Nanobody variants against a YceI-like protein from Cytophagales

The target was a lipid/polyisoprenoid-binding YceI-like domain-containing protein from Cytophagales, and the sequence used may represent a single domain of it. The site lay mainly on β-strands, with a short adjoining loop, and mixed acidic and basic side chains with hydrophobic ones.

Target sequence: MKLKYLFLFVVIALWGCDEGQKSEPIRTGIYFDLVELLDQQAELLAKEKPSFTKMLTVNGETETISIELDSASQWKAQLALFYQADINKLGLETAYVTEEFPLGENQKKIIDEAKGQKATVRLIEYNYLNEQLTNIRILSRENNTVYEFDKELNLNFSFDAGMNRISSFSIIGNQDMLLKSDLSYSLKAVIGN

Starting nanobody (VHH): EVQLVESGGGLVQPGGSLRLSCAASGFATSPGSDIGWVRRAPGKGEELVARYSGFRRTTYYADSVKGRFTISADISKNTAYLQMNSLRVEDTAVYYCARFLGTDPDDIEYSIWGQGTLVTVSS

This is the structural model for those sequences.
Amino acid sequence: MKLKYLFLFVVIALWGCDEGQKSEPIRTGIYFDLVELLDQQAELLAKEKPSFTKMLTVNGETETISIELDSASQWKAQLALFYQADINKLGLETAYVTEEFPLGENQKKIIDEAKGQKATVRLIEYNYLNEQLTNIRILSRENNTVYEFDKELNLNFSFDAGMNRISSFSIIGNQDMLLKSDLSYSLKAVIGN
Amino acid sequence: EVQLVESGGGLVQPGGSLRLSCAASGFATSPGSDIGWVRRAPGKGEELVARYSGFRRTTYYADSVKGRFTISADISKNTAYLQMNSLRVEDTAVYYCARFLGTDPDDIEYSIWGQGTLVTVSS
Repeated sequence: MKLKYLFLFVVIALWGCDEGQKSEPIRTGIYFDLVELLDQQAELLAKEKPSFTKMLTVNGETETISIELDSASQWKAQLALFYQADINKLGLETAYVTEEFPLGENQKKIIDEAKGQKATVRLIEYNYLNEQLTNIRILSRENNTVYEFDKELNLNFSFDAGMNRISSFSIIGNQDMLLKSDLSYSLKAVIGN
Repeated sequence: EVQLVESGGGLVQPGGSLRLSCAASGFATSPGSDIGWVRRAPGKGEELVARYSGFRRTTYYADSVKGRFTISADISKNTAYLQMNSLRVEDTAVYYCARFLGTDPDDIEYSIWGQGTLVTVSS
């Protein structure tokens, strides 16, 4: 191979690395690390390869599909709306009040709630039984003069063999747009094993 | 750091009206949190009077006040109101503004209360 072609290969490789690298947003560490939890769950689900059934309801009509997922990347795609609820972002360092409520009978609730009206994530609840996370509930609202999109997300866990894993999740959405019909939908996902 | 400050209590005759106000700080009254009113009457314990869910845009009223009391909120002022009409002697109580953390009507245990304002209904 001639020397000038070797140099071209090196230049192309460096150019590809620059193009292939995504800058990660700067994350704080102030609140519960939802992203780390979701990453761990996606890896677990990719290893276990459980059954996965989704039920989508729109305007009272329900469709059910079963899906096989092979990789953590595919599981992360299914959890994308939960990833979007991460509040450990620059500019949000003081946007939420975190409170813990012992509820008796080995139950505990931790709540991150928005102080003002601007943050899209309005509330995140973390529910525990016997020190094990059983549910995360997320309320979000995105609005302007044209639309309002409301979502209630739930992520449910079962405890098995010494670890928590996602057993189901749901998304309930309402979309109100100026001069258009409103849309209400629900998605429920059940994850086997 | 979370505060709820009630006002508007007082003495009123049966059939009269009062409007209670609750100024909230440290959290949003809507759409992220439920807010409402609990009352404590002598000898009756605690009663959930009214609850507003800004996210779901729903209201709850106790049967004893339904049709007479109206809860509302002014999001821009972070303030909730309880309009009390056709007041009766049995409405006499200390009224507390409350932030509700649970989803069930019996979740008073999961609520944060203000200092309270006295409403006395008497001739």

Residues were numbered sequentially along each chain, without an antibody numbering scheme. None of these nanobodies was made or assayed, and all structures and binding effects were computed.

In the starting model, the binder's CDR1 met target E113 through F27 and S33. In CDR2, F55 lay across two target strands, while R56 and R57 formed salt bridges with target E152 and E148. In CDR3, R99 paired with target E99 and E113, L101 and I112 rested against target F101, and Y110 against target L103. Each mutant was compared with its parent, the best design up to that point.

The S30G/Y110G mutant had weaker predicted binding than the starting design. Binder S30, in CDR1, had only grazed target Q117, whereas Y110 had covered target L103. With both side chains removed, the nanobody could not be placed reliably, and this mutant alone could not separate the two effects.

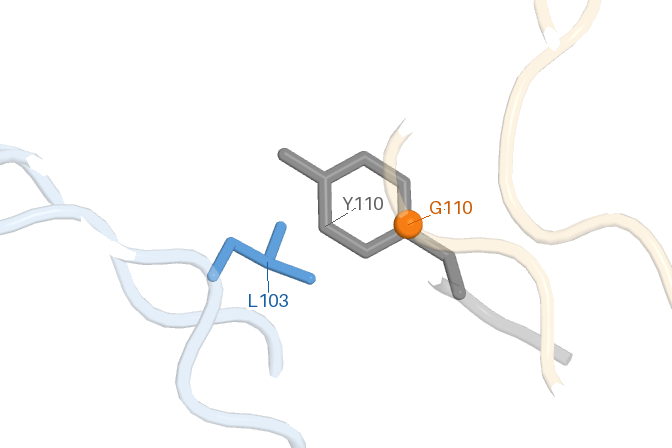
The Y110G edit beside target L103, with the old side chain in gray, the new residue in orange and the target in blue. Each close-up shows one of several predicted models, with close polar atoms joined by dashes; a bond that most other predictions lack is treated as absent in the text.

Y110G on its own was also expected to hurt. Glycine left no side chain to meet target L103, and again no dependable pose emerged. Loss of this hydrophobic contact could therefore have accounted for the double mutant as well.

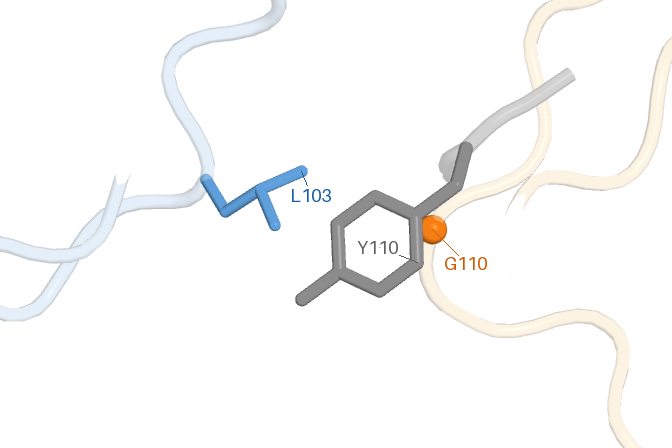
The single Y110G edit, with target L103.

G54R, in CDR2, reduced predicted binding. The glycine had made marginal contact with target R141, and the mutant's position on the target was uncertain. A long cationic side chain may have been crowded there, or repelled by the target arginine.

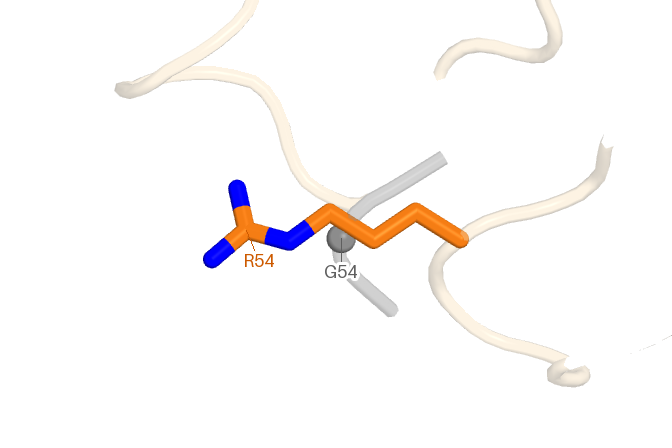
The G54R edit, with no target residue near enough to be drawn.

Predicted binding was weaker for S33N/Y110W. In the parent, binder S33 had hydrogen-bonded to target E113 and Y110 had leaned on target L103. Both replacements were larger and might have fitted poorly, but without a reliable model of the complex neither could be singled out.

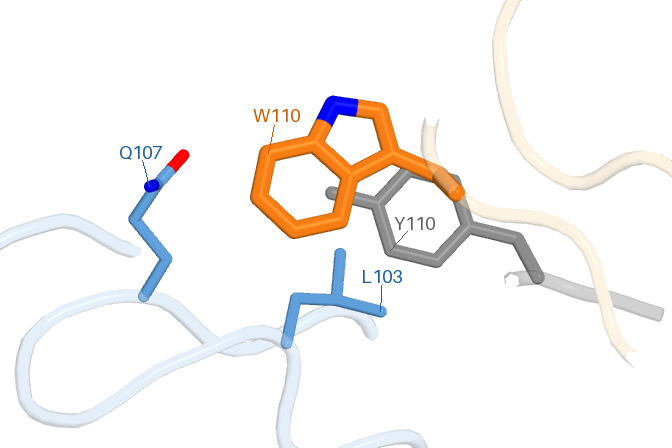
The Y110W edit, with target L103 and Q107.

S30T/F55W left predicted binding essentially unchanged, and the parent was retained. The modelled pose, however, was different. Binder F55 had contacted target L139, S140, R141, D150 and K151, whereas W55 lay against target L56, and T30 met target L81, I171 and Y185. The similar outcome was thus no evidence that tryptophan suited the original site.

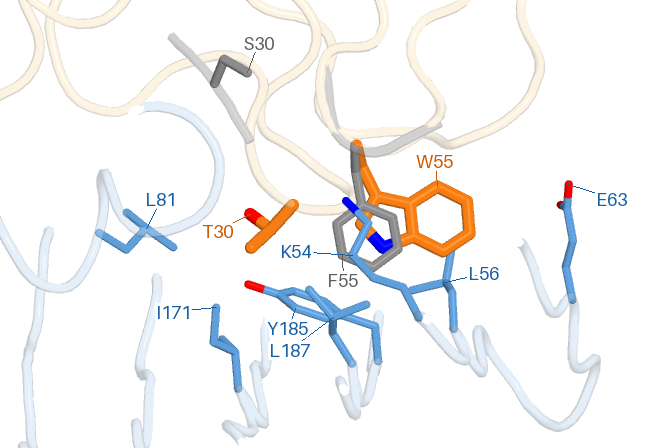
F55W and S30T, with the old binder laid onto the new pose near target K54, L56, L81, I171 and Y185.

With F55L, predicted binding was reduced. The phenylalanine had spanned target L139 to R141 and the neighbouring D150 and K151, with a backbone hydrogen bond to R141, and the mutant had no well-defined placement. Leucine is also hydrophobic, so the broad, flat shape of the ring probably mattered.

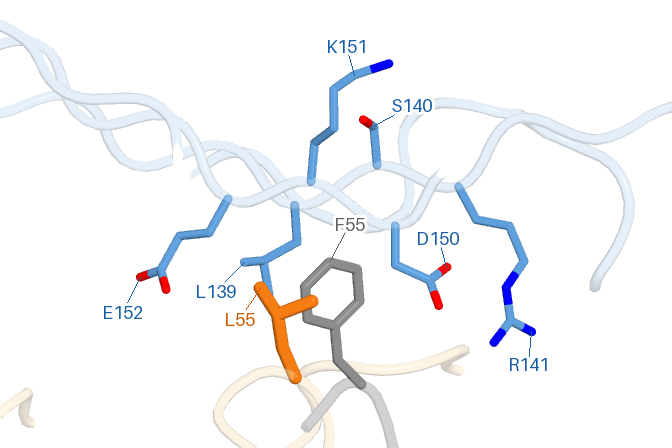
The F55L edit among target L139, S140, R141, D150, K151 and E152.

F55N/R57K was likewise expected to hurt. It exchanged that ring for a small amide and altered the binder residue paired with target E148, leaving the pose unresolved. Since lysine kept the charge and F55L had already been unfavorable, loss of the ring was a plausible cause, although R57K was not examined alone.

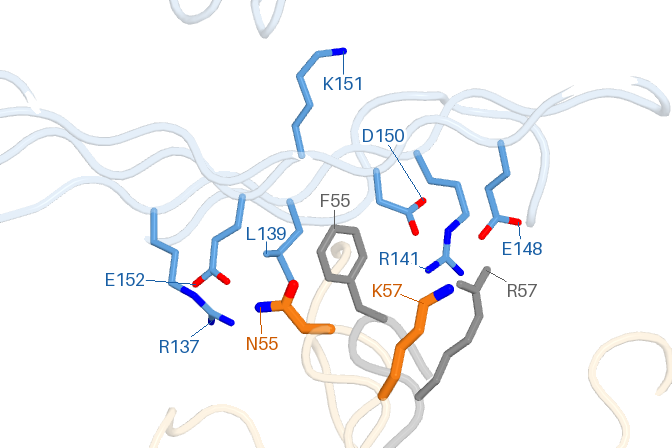
F55N and R57K laid onto the earlier design's pose, near target L139, R141, E148 and D150.

S33T improved predicted binding, and this mutant became the parent. Binder T33 kept the backbone hydrogen bond to target E113, although serine's additional hydrogen bond was absent from this model. The contacts therefore did not explain the gain. Threonine's branched side chain may have steadied the loop or filled space beside the target.

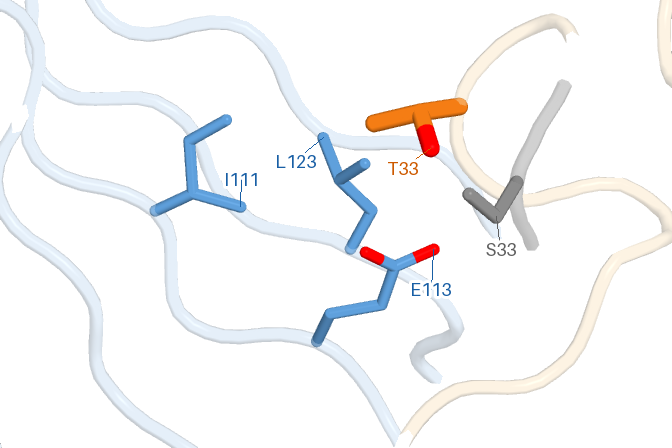
The S33T edit, with target I111, E113 and L123.

On the T33 parent, Y110H gave weaker predicted binding. Histidine still touched target L103, but the backbone hydrogen bond between binder T33 and target E113 was lost. A smaller, more polar ring was presumably a poorer partner for leucine, with effects that may have reached CDR1.

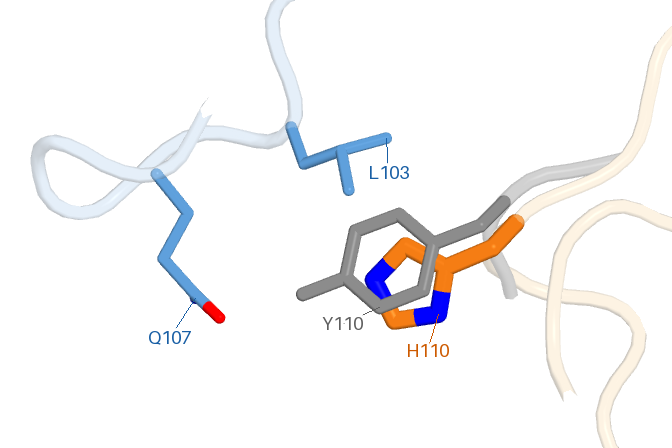
The Y110H edit, with target L103 and Q107.

L101V, in CDR3, greatly reduced predicted binding. Binder L101 had nestled against target F101 and K109, and the mutant could not be positioned with confidence. Valine is shorter and branches nearer the backbone, so it probably failed to reach the aromatic ring and the aliphatic part of the lysine.

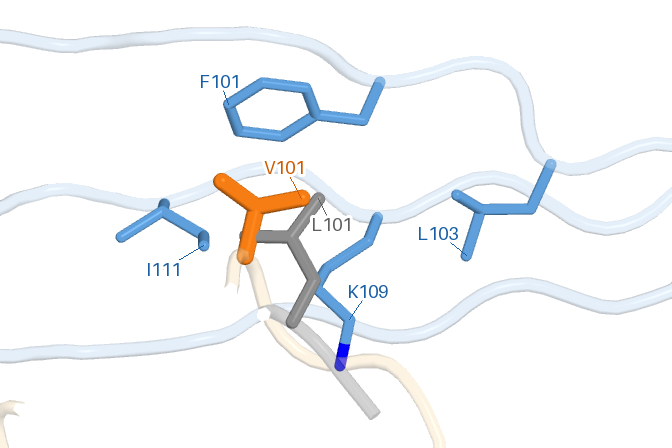
L101V laid onto the earlier design's pose, with target F101, L103, K109 and I111.

S30G alone was expected to help, and it was carried forward with S33T. Binder S30 had brushed target Q117, R122 and R141. Glycine made no persistent contact itself, but its neighbour T29 gained a backbone hydrogen bond to target Q117, suggesting that added flexibility let CDR1 settle closer. Any such benefit in S30G/Y110G had apparently been masked by loss of the tyrosine.

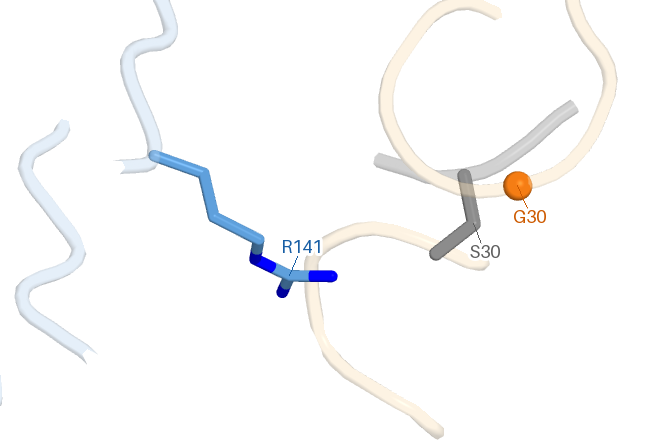
The S30G edit, with target R141.

Predicted binding became much weaker with G26Y. This CDR1 glycine had lain just within reach of target V97 and K115, and no credible pose was obtained with tyrosine. The ring may have lacked room, or the loop may have needed a backbone conformation that favors glycine.

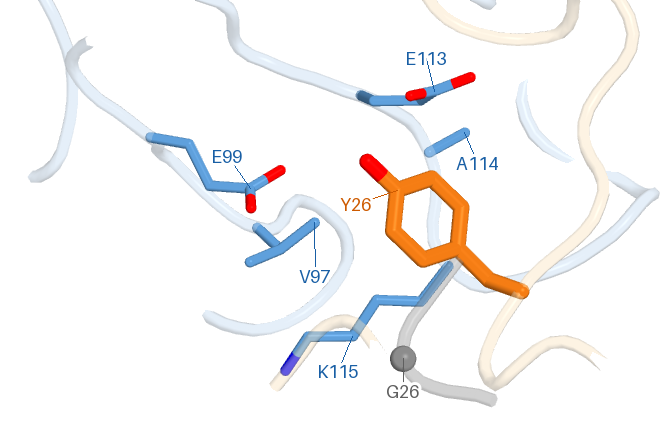
G26Y laid onto the earlier design's pose, with target V97, E99, E113, A114 and K115.

G54A was expected to hurt severely. The pose shifted, and binder residue 54 traded a glancing contact with target R141 for one with target K54. Binder V2 lost its packing against target V97 and E99, as did binder F27 against target E113. Together with G54R, this suggested a need for glycine's small size or backbone freedom, since even an uncharged methyl group was disruptive.

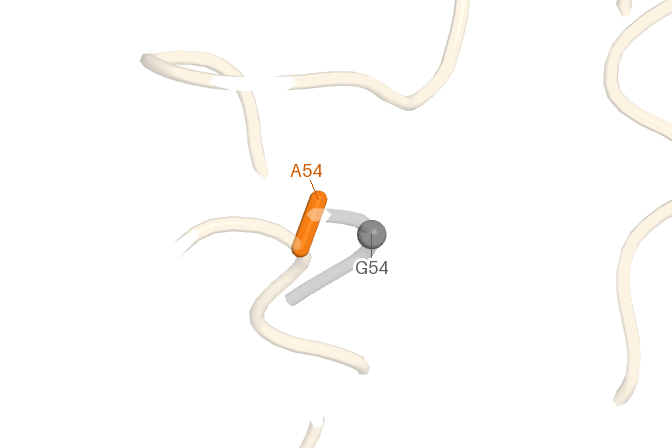
G54A, with the old binder laid onto the new pose and no target residue close enough to be drawn.

The R57G mutant showed reduced predicted binding. Binder R57 had formed a salt bridge with target E148 while lying near the like-charged target R141. Glycine held no stable contact and the nanobody adopted another pose, implying that the salt bridge had outweighed the repulsion.

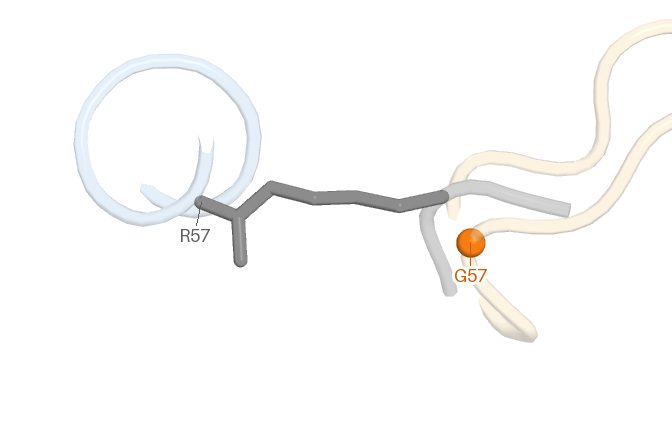
R57G, with the old binder laid onto the new pose and no target residue within drawing range.

For P31S/Y110F, predicted binding was stronger, and both edits passed into the parent. In CDR1, P31 had rested on target R122 and R141; serine stayed against R122 and added a hydrogen bond to it, while binder G30 gained a backbone hydrogen bond to target R141. Binder F110 preserved the contact with target L103 without tyrosine's hydroxyl. The new hydrogen bonds, the less polar ring or both could have been responsible.

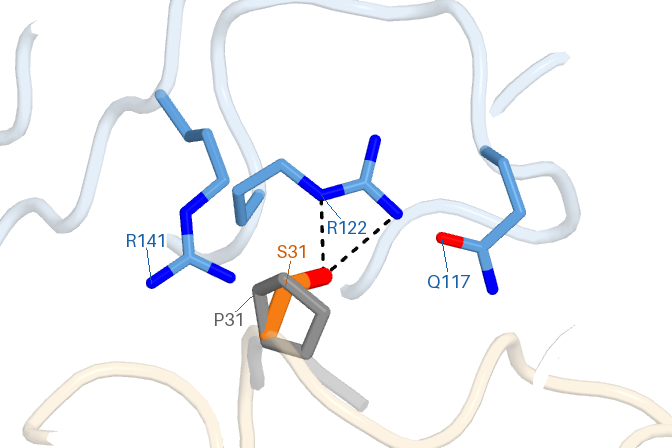
The P31S edit, with target Q117, R122 and R141.

R57H/F110M sharply reduced predicted binding and was not kept. The nanobody moved to a different pose, in which H57 met target I67 and hydrogen-bonded to Q74, and M110 lay on target L183. Mostly neutral histidine was probably a poor partner for target E148, and flexible methionine may have covered target L103 less well, but the two effects were not separated.

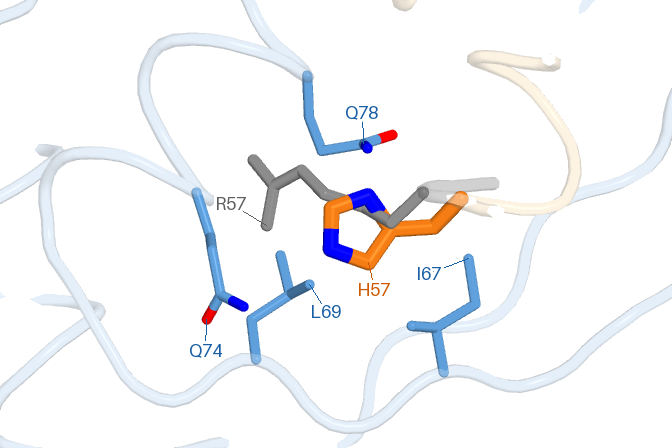
R57H, with the old binder laid onto the new pose beside target I67, L69, Q74 and Q78.

The best design overall was S30G/P31S/S33T/Y110F. Its predicted binding was far stronger than that of the starting nanobody, although its interface was modelled with only moderate confidence.

Final sequence: EVQLVESGGGLVQPGGSLRLSCAASGFATGSGTDIGWVRRAPGKGEELVARYSGFRRTTYYADSVKGRFTISADISKNTAYLQMNSLRVEDTAVYYCARFLGTDPDDIEFSIWGQGTLVTVSS

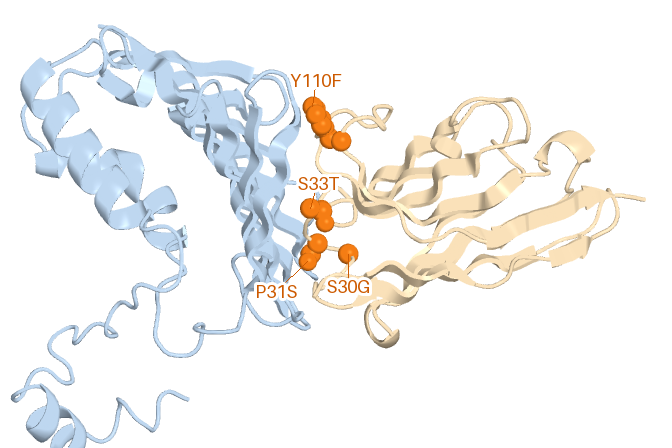
The whole final complex, with the target in pale blue, the binder in pale orange and the side chains that differ from the start as orange spheres.

Taken together, the predictions favored a binder whose CDR1 used small residues to hydrogen-bond with the target. Glycine at 30 and threonine at 33 each helped as single edits, and serine at 31 was part of a favorable pair. In the final model, binder residues 28 to 31 bonded to target A114, Q117, R141 and R122 respectively, while T33 bonded to target E113 and packed against L123. Elsewhere the models preferred phenylalanine at binder position 55 over the strands around target L139, leucine at 101 against target F101 and K109, and a six-membered aromatic ring at 110 against target L103. Arginine was favored at binder position 57, opposite target E148; the salt bridges of binder R56 and R99 were also present, though never varied. The predictions argued against adding side chains at binder G26 or G54, shrinking the hydrophobic residues at 55, 101 and 110, or giving up the charge at 57.